# Binder design against an Actinotalea cupin domain

The target was a cupin domain-containing protein from Actinotalea sp., possibly one domain of a longer chain. The site was a group of strands and their connecting loops, which an 89-residue minibinder met with three strands and a helix. All structures and binding outcomes here were computed, and none was measured.

Target sequence: MRAFTIPSSPDQDSDSSGVTLDLLPGAMGASNVNVTHIAAGGTLGTHAPHHRQVFAVVSGRGRIQLVGGESYEIEAGMLVLWEAGEVHQTWATTEMTVVVMENLGVLDFAGRFPEIDLGATVGVADG

Starting binder: MKNELRAPPGIVEIDGKLYLTVVINAKNFTEEKRKKLKKALKKYLKRNLKRFGEEEFDEEKFKEFLKEFDKQIEEQKGKKVLLIQIQVN

Here is the predicted structure of the unmutated complex.
């Protein structure tokens, strides 16, 4: 599990809700893209993706957790990368809308999606 | 063979074809932002032509692209988030 910041296009007024041409990394190989809506207080339940999955938050806030791991806050402007077989859960704190891409090939972030150190959240001790 | 195709951010291969994927949060999507987005689309396509196997920008193809863009927006009117996908190759 890795998390990234979604870049803004330099040629448009971006608000924090992520209207961009660059919401998703480039994807070669068999891919699909869908939109998922999660009601406030809802969950996607425990699941392991069959293929690498990009989980881009367009609006709202929530939390993510790998089974046996820490939970982390996510919000609009963040992208989560799930590797195939990673058993995880997602909860919506507010109503949350996400774009989900599954990919069997190669992702190209083009150095434009800064990685977020999830272990550096406030209140996490050193080490 | 001339060059291998590459998918820069925003391009996704689906069923062997390349699509530009544009995500729009409808909550604050004004006509002003729509016009700015169309200008950004033109710039994006011009910048990435060779990655799609194109040699030069075609204004008539871009007009057809924008018609499809507007059509997909209307088809998704009322949704909170619009997913626009238009084949580029």
């Amino acid at each position: 599990m890795r998390a990234f910041t979604i870049p803004s296009s330099p040629d448009q007024d971006s608000d924090s809700s992520g209207v961009t041409l660059d919401l998703l990394p480039g994807a070669m190989g068999a891919s699909n893209v869908n939109v998922t809506h999660i009601a406030a207080g809802g969950t996607l339940g425990t699941h392991a993706p069959h293929h690498r999955q990009v989980f881009a938050v367009v609006s709202g806030r929530g939390r993510i957790q790998l089974v046996g791991g820490e939970s982390y806050e996510i919000e609009a402007g963040m992208l989560v990368l799930w590797e195939a077989g990673e058993v995880h859960q997602t909860w919506a704190t507010t109503e949350m809308t996400v774009v989900v891409m599954e990919n069997l090939g190669v992702l190209d972030f083009a150095g434009r999606f800064p990685e977020i150190d999830l272990g550096a959240t406030v209140g996490v001790a050193d080490g | 063979m001339k060059n291998e195709l590459r998918a820069p951010p925003g391009i996704v291969e689906i069923d062997g074809k390349l699509y530009l994927t544009v995500v729009i949060n409808a909550k604050n999507f004004t006509e002003e932002k729509r016009k700015k987005l169309k200008k950004a689309l033109k710039k994006y396509l011009k910048r990435n032509l060779k990655r799609f196997g194109e040699e030069e920008f075609d204004e008539e193809k871009f007009k057809e692209f924008l018609k499809e863009f507007d059509k997909q927006i209307e088809e998704q009117k009322g949704k909170k988030v619009l997913l626009i996908q238009i084949q580029v190759n």

Every change was made in the binder, and each mutant was built on and compared with the best design so far, called the incumbent.

## The binder's strands against the target's

Introducing E13V gave a large decline in predicted binding. In the binder's first strand, E13 had paired its backbone with target A27 and S31, hydrogen-bonded to the backbone of G29, and touched M28 and G29. Valine kept only the M28 contact. The lost hydrogen bonds probably explained the decline, and the starting design remained the incumbent.

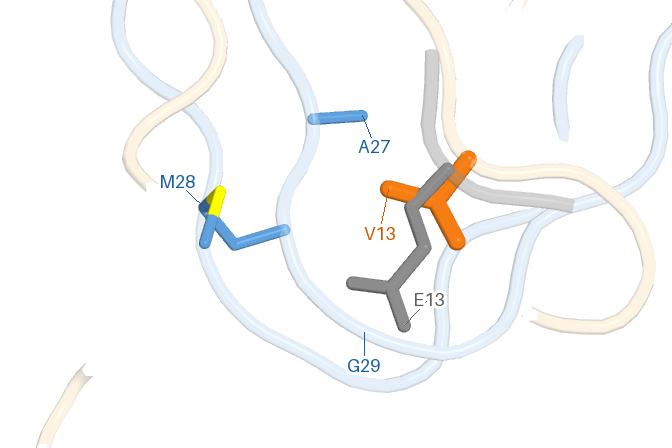
E13V beside target A27, M28 and G29, with the old side chain gray, the new one orange and the target's residues blue. In every panel, a dashed line is a polar contact in that particular model; the text counts only contacts that most of the models share.

The binder with R6M, G10S and L83K was predicted to bind far less avidly than the incumbent, and it could not be placed reliably on the target. R6 had made little contact, G10 had paired with the backbone of target L24, and L83 had rested on target V33 and V35. A charge against those valines was a plausible liability, but the three changes could not be separated.

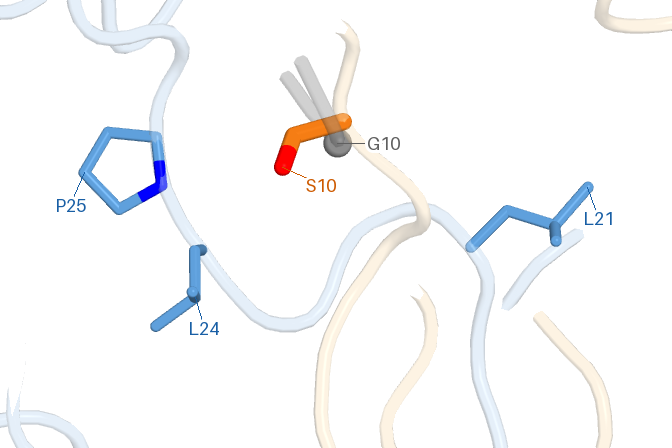
G10S near target L21, L24 and P25, with the mutant laid onto the earlier design's pose.

Predicted affinity after T21E, N25P and V81T stood far below the incumbent's, again without a dependable pose. Binder T21 and N25, in the second strand, had only grazed the target, while V81 in the third had lain against target V58 and T97. Proline lacks a backbone hydrogen-bond donor and may have disrupted its strand, although it was not tested alone.

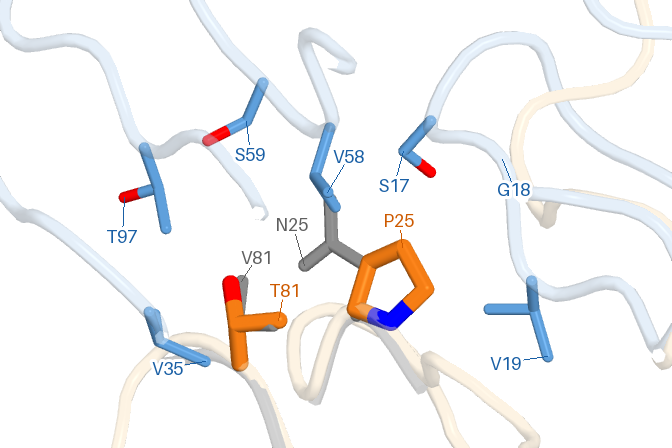
V81T and N25P near target V19, V35, V58 and T97, with the mutant laid onto the earlier design's pose.

The model suggested that A7E, P8N and I11V left affinity much lower than before. Binder A7 had touched target G26, A27 and M28, and P8 had skimmed G26, but neither replacement held a steady contact. The pose shifted, moving the backbone pairing of position 11 from target A27 to L21 and L23 and breaking the pairing of binder G10 with target L24. The new alignment apparently suited this sequence poorly.

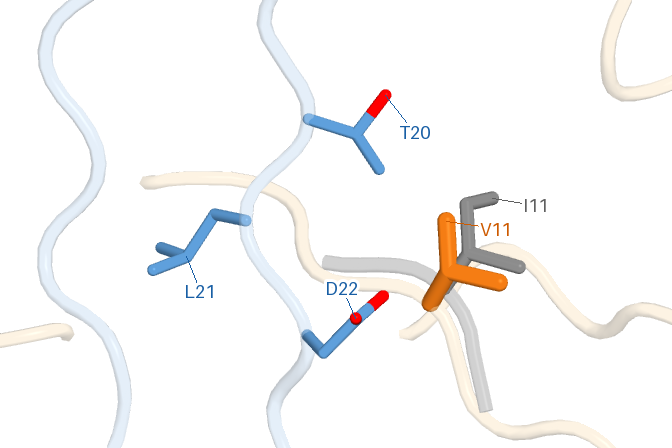
I11V beside target T20, L21 and D22, with the old binder laid onto the new pose.

The predicted outcome of P9V for engagement of the target was an improvement. Proline had rested on target A110 and F113. In a shifted pose, valine lay against target L21 and formed backbone hydrogen bonds with D22 and L24. Binder A7 left its old partners, while binder L5 paired with target G18 and binder E4 bonded to target T20. Removing proline freed a backbone NH, which probably let the strand pair more fully with the target's. This mutant became the incumbent.

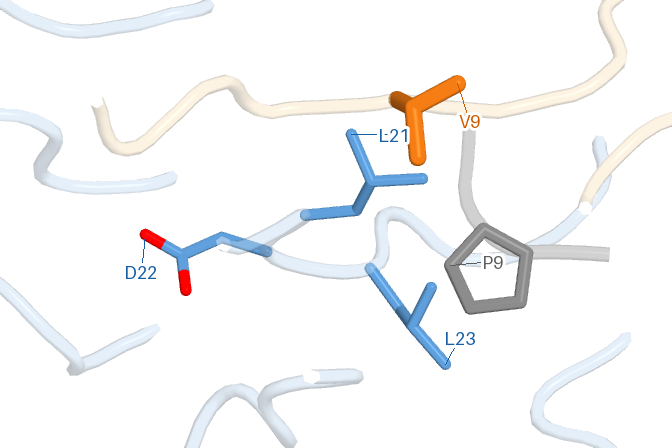
P9V beside target L21, D22 and L23, with the old binder laid onto the new pose.

Introducing L83Y produced a large drop in modelled binding. Leucine had covered target V33 and V35, whereas tyrosine touched only V33, adding a hydrogen bond to its backbone. Binder V12 also lost target A27 and M101. The ring seemed too bulky for this nonpolar patch, and the mutant was set aside.

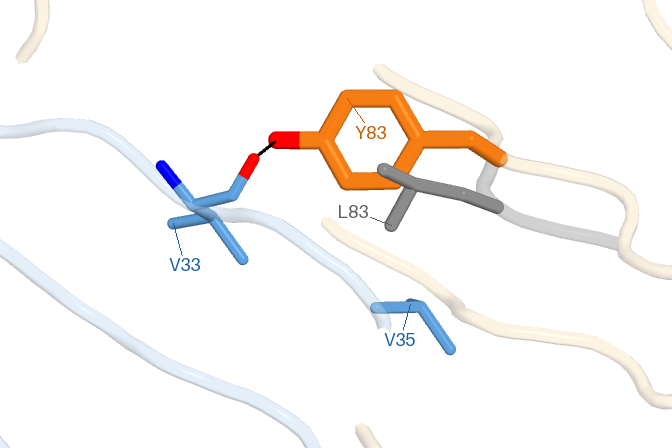
L83Y against target V33 and V35.

The binder with L5S, K43A and Q85E was expected to bind much less avidly than the incumbent. Serine kept the backbone bonds to target G18 and T20 but lost leucine's contact with V19. Alanine gave up the salt bridge from binder K43, in the helix, to target D13. Position 85 scarcely reached target V33 in either form. Losing a positive charge and adding a negative one may have suited this acidic target poorly, but no change was isolated.

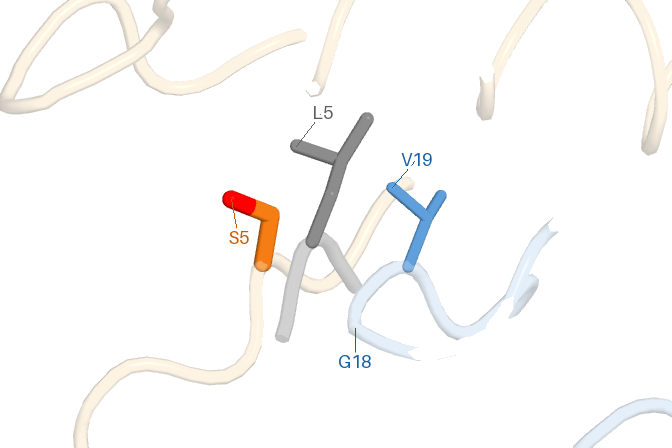
L5S beside target G18 and V19.

## The first strand along target G18 to S31

Predicted affinity after V12Q, F52Y and V81T stood above the incumbent's. Glutamine kept valine's contacts with target A27, V33 and M101 and added a hydrogen bond to the backbone of P25. In the helix, tyrosine stayed on target M28 and left G26, and its hydroxyl offered a hydrogen bond to D108. Threonine kept target H37 but lost V35. Adding polar bonds while retaining most of the packing may have helped, though the credit belonged to the set. All three changes were carried forward, so V81T, also part of an earlier losing mutant, was tolerable in this setting.

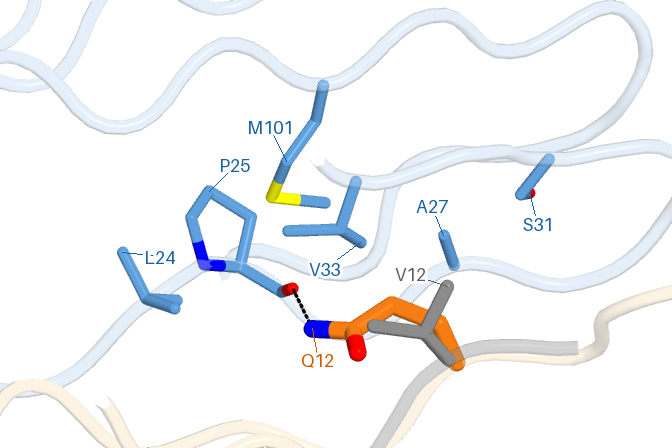
V12Q among target P25, A27, S31, V33 and M101.

The model suggested that P8T and I14T left affinity higher than before. Threonine at position 8 retained proline's contact with target L24 but not V58. At position 14, where isoleucine had barely reached target S31, threonine hydrogen-bonded to the backbone of G29, and binder E13 now paired with that residue too. Either the removal of another proline from the strand or the polar residue beside the target's loop could have been responsible. Both changes entered the incumbent.

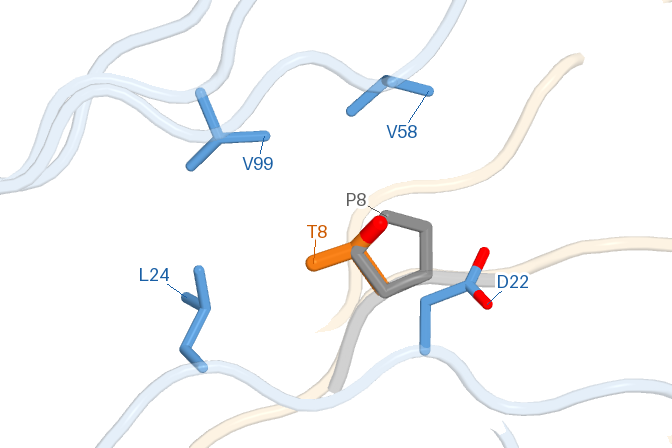
P8T near target D22, L24, V58 and V99.

The predicted outcome of L5A for engagement was essentially no change, and the incumbent stayed. Alanine lost leucine's contact with target V19 but preserved the backbone bonds to G18 and T20. Position 5 therefore seemed to contribute mainly through its backbone, so the lost V19 contact alone was an unlikely explanation for the earlier decline with L5S, K43A and Q85E.

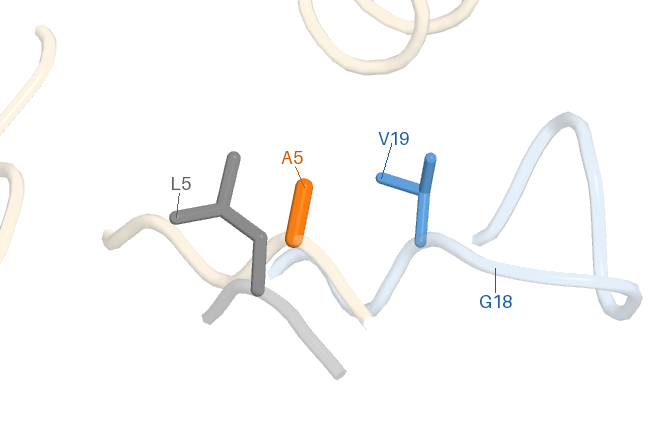
L5A beside target G18 and V19.

Introducing V9R brought a decline in predicted binding. Arginine kept the backbone pairing with target D22 and L24, and added a bond to the D22 backbone, but lost valine's contact with L21. Binder A40 and Y44 also came away from that leucine. Valine thus appeared to complete a nonpolar cluster around target L21 as well as allowing strand pairing, and it was retained.

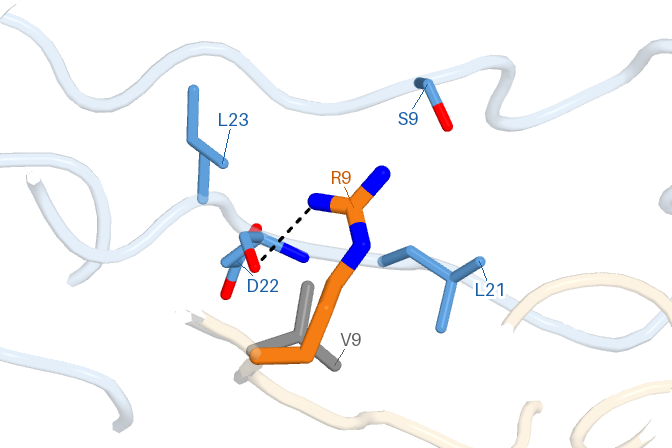
V9R near target S9, L21, D22 and L23.

The binder with R6A, Q12F and T14K was predicted to bind less avidly than the incumbent. Alanine lost arginine's salt bridge to target D22 and most of its contact with T20. Phenylalanine kept target A27 but exchanged S31 and M101 for V33, and lysine lost threonine's bond to the G29 backbone. Any of these losses could have contributed, and none of the changes was kept.

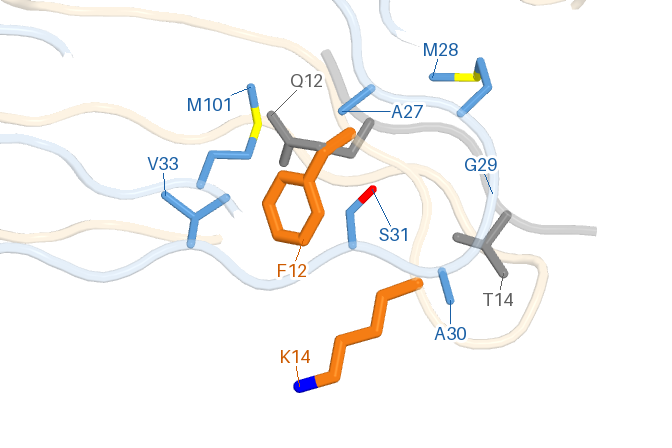
Q12F and T14K near target A27, G29, S31, V33 and M101.

## The helix face and the flanking contacts

Predicted affinity after E13K and A40N stood about level with the incumbent's. Lysine lost the contact with target M28 but kept the backbone pairing with A27 and G29, despite the reversed charge. In the helix, asparagine touched target V19 as well as L21, while binder Y44 lost L21. The gains and losses may have offset one another, and the incumbent stayed.

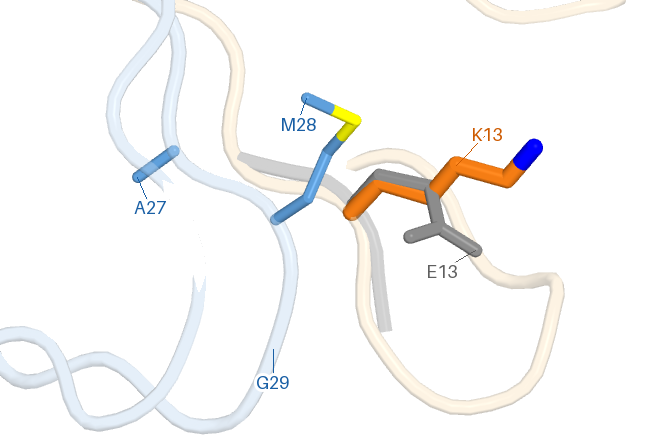
E13K beside target A27, M28 and G29.

The model suggested that E4D and A40Y left affinity roughly where it was. Aspartate preserved the hydrogen bond to target T20 and also touched G18. Alanine had met only target L21, whereas tyrosine also reached S9, P10, D11 and V19 and hydrogen-bonded to S9. Binder Y44 lost target L23, however, and binder R51 lost target A110. The wider footprint at position 40 brought no net benefit, and neither change was adopted.

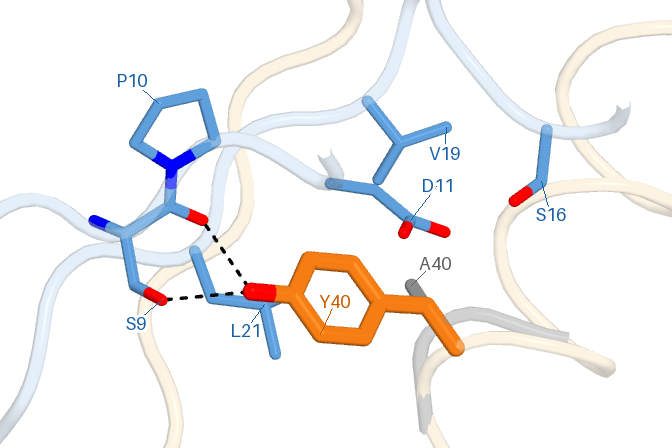
A40Y among target S9, P10, D11, V19 and L21.

The computed outcome of Y44Q for engagement was no appreciable change. Glutamine lay against target L21 and L23 just as tyrosine had, suggesting that this helix position did not require an aromatic ring. The incumbent kept its tyrosine.

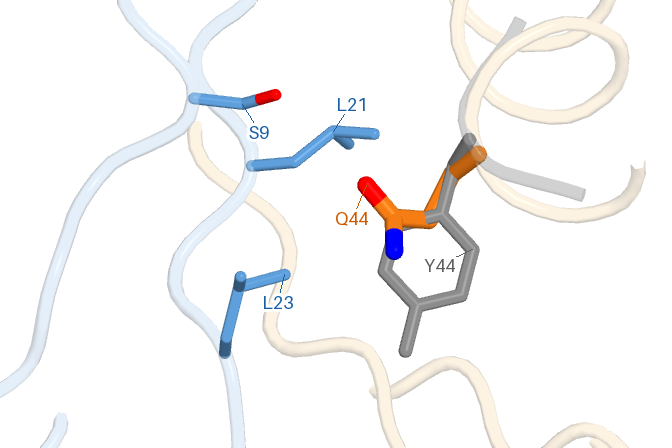
Y44Q near target S9, L21 and L23.

Introducing A7V and R51K gave no real shift in predicted binding. Valine retained the backbone bonds to target T20 and D22 and added a contact with L21. Lysine lost arginine's salt bridge to target D108 and its contact with A110, and sat near the like charge of R112. A gain in the strand may have balanced a loss in the helix, or both may have been minor. The pair was not carried forward.

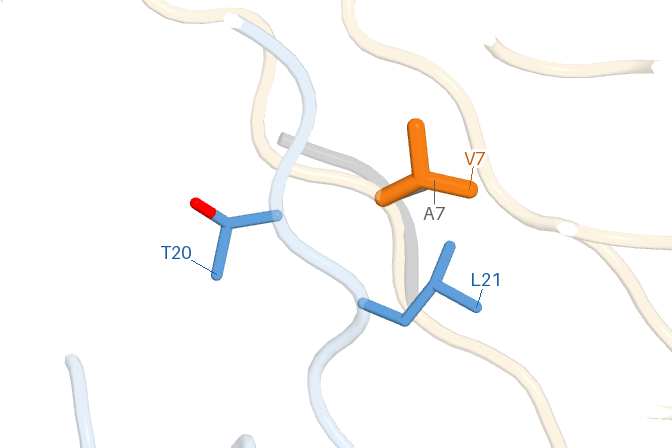
A7V beside target T20 and L21.

The binder with N3S, E13R and L41I was expected to bind about as avidly as the incumbent, which it did not replace. Binder positions 3 and 41 stayed at the margins of target G18 and L21, respectively. Arginine reproduced glutamate's backbone pairing with target A27 and G29 and its contact with M28, again suggesting that the charge at position 13 mattered little.

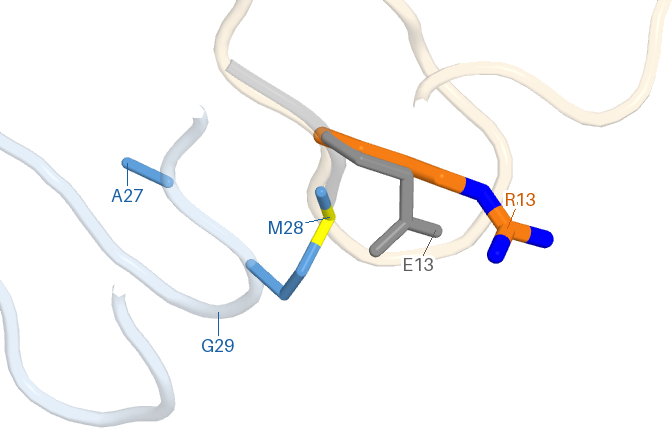
E13R beside target A27, M28 and G29.

Predicted affinity after E13F and K80R stood close to the incumbent's, and neither change was kept. Phenylalanine held the same contacts with target A27, M28 and G29, and arginine maintained the loop's salt bridge to target E95. As in the E13K and E13R mutants, binder T14 lost its bond to target G29 with no evident net cost. Position 13 thus accepted varied side chains while its backbone stayed paired. Valine had broken that pairing, perhaps through its branched shape, but was tried only in the starting pose.

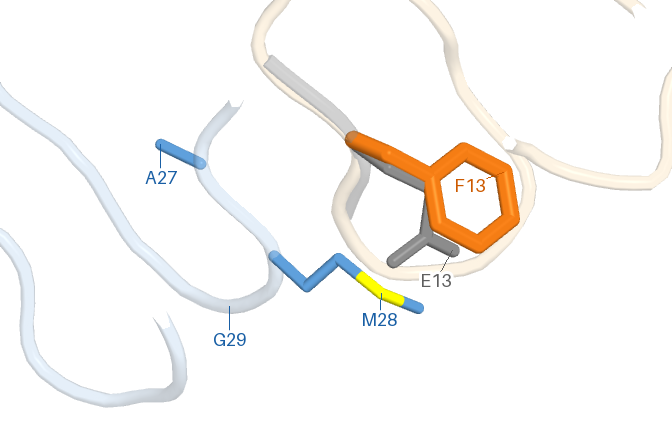
E13F beside target A27, M28 and G29.

## The interface as a whole

The best design carried P8T, P9V, V12Q, I14T, F52Y and V81T. It was predicted to bind far better than the starting binder, and its interface was modelled with confidence.

Final binder: MKNELRATVGIQETDGKLYLTVVINAKNFTEEKRKKLKKALKKYLKRNLKRYGEEEFDEEKFKEFLKEFDKQIEEQKGKKTLLIQIQVN

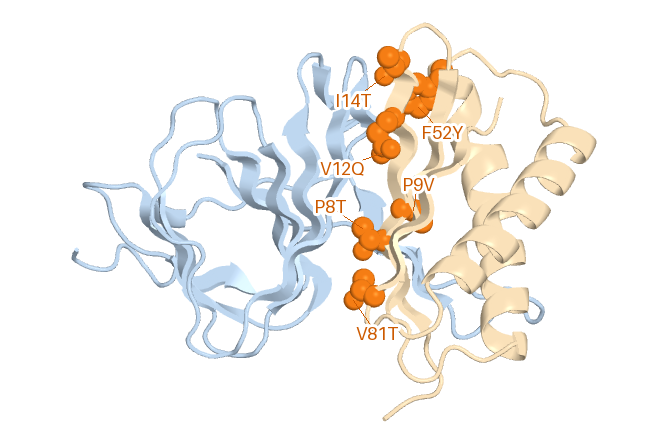
The whole final complex, with the target pale blue, the binder pale orange and the side chains that differ from the start as orange spheres.

The predictions favored, above all, a first strand paired closely with the target's backbone: binder positions 5, 7 and 9 along target G18 to L24, and positions 11 and 13 against A27 and G29. Two side chains had the clearest support, a compact nonpolar valine at binder position 9 against target L21 and leucine at position 83 over target V33 and V35. Glutamine at binder position 12, threonine at 8, 14 and 81, and tyrosine at 52 were favored only in combination. Binder R6, K43, R51 and K80 supplied positive partners for the target's acidic residues, although none was tested alone. Binder positions 5, 13, 40 and 44 allowed some variety.

The predictions argued against proline or arginine at binder position 9, tyrosine at 83, and changes that broke the strand's backbone pairing. They gave no reason to add bulk at position 40 simply to touch more of the target.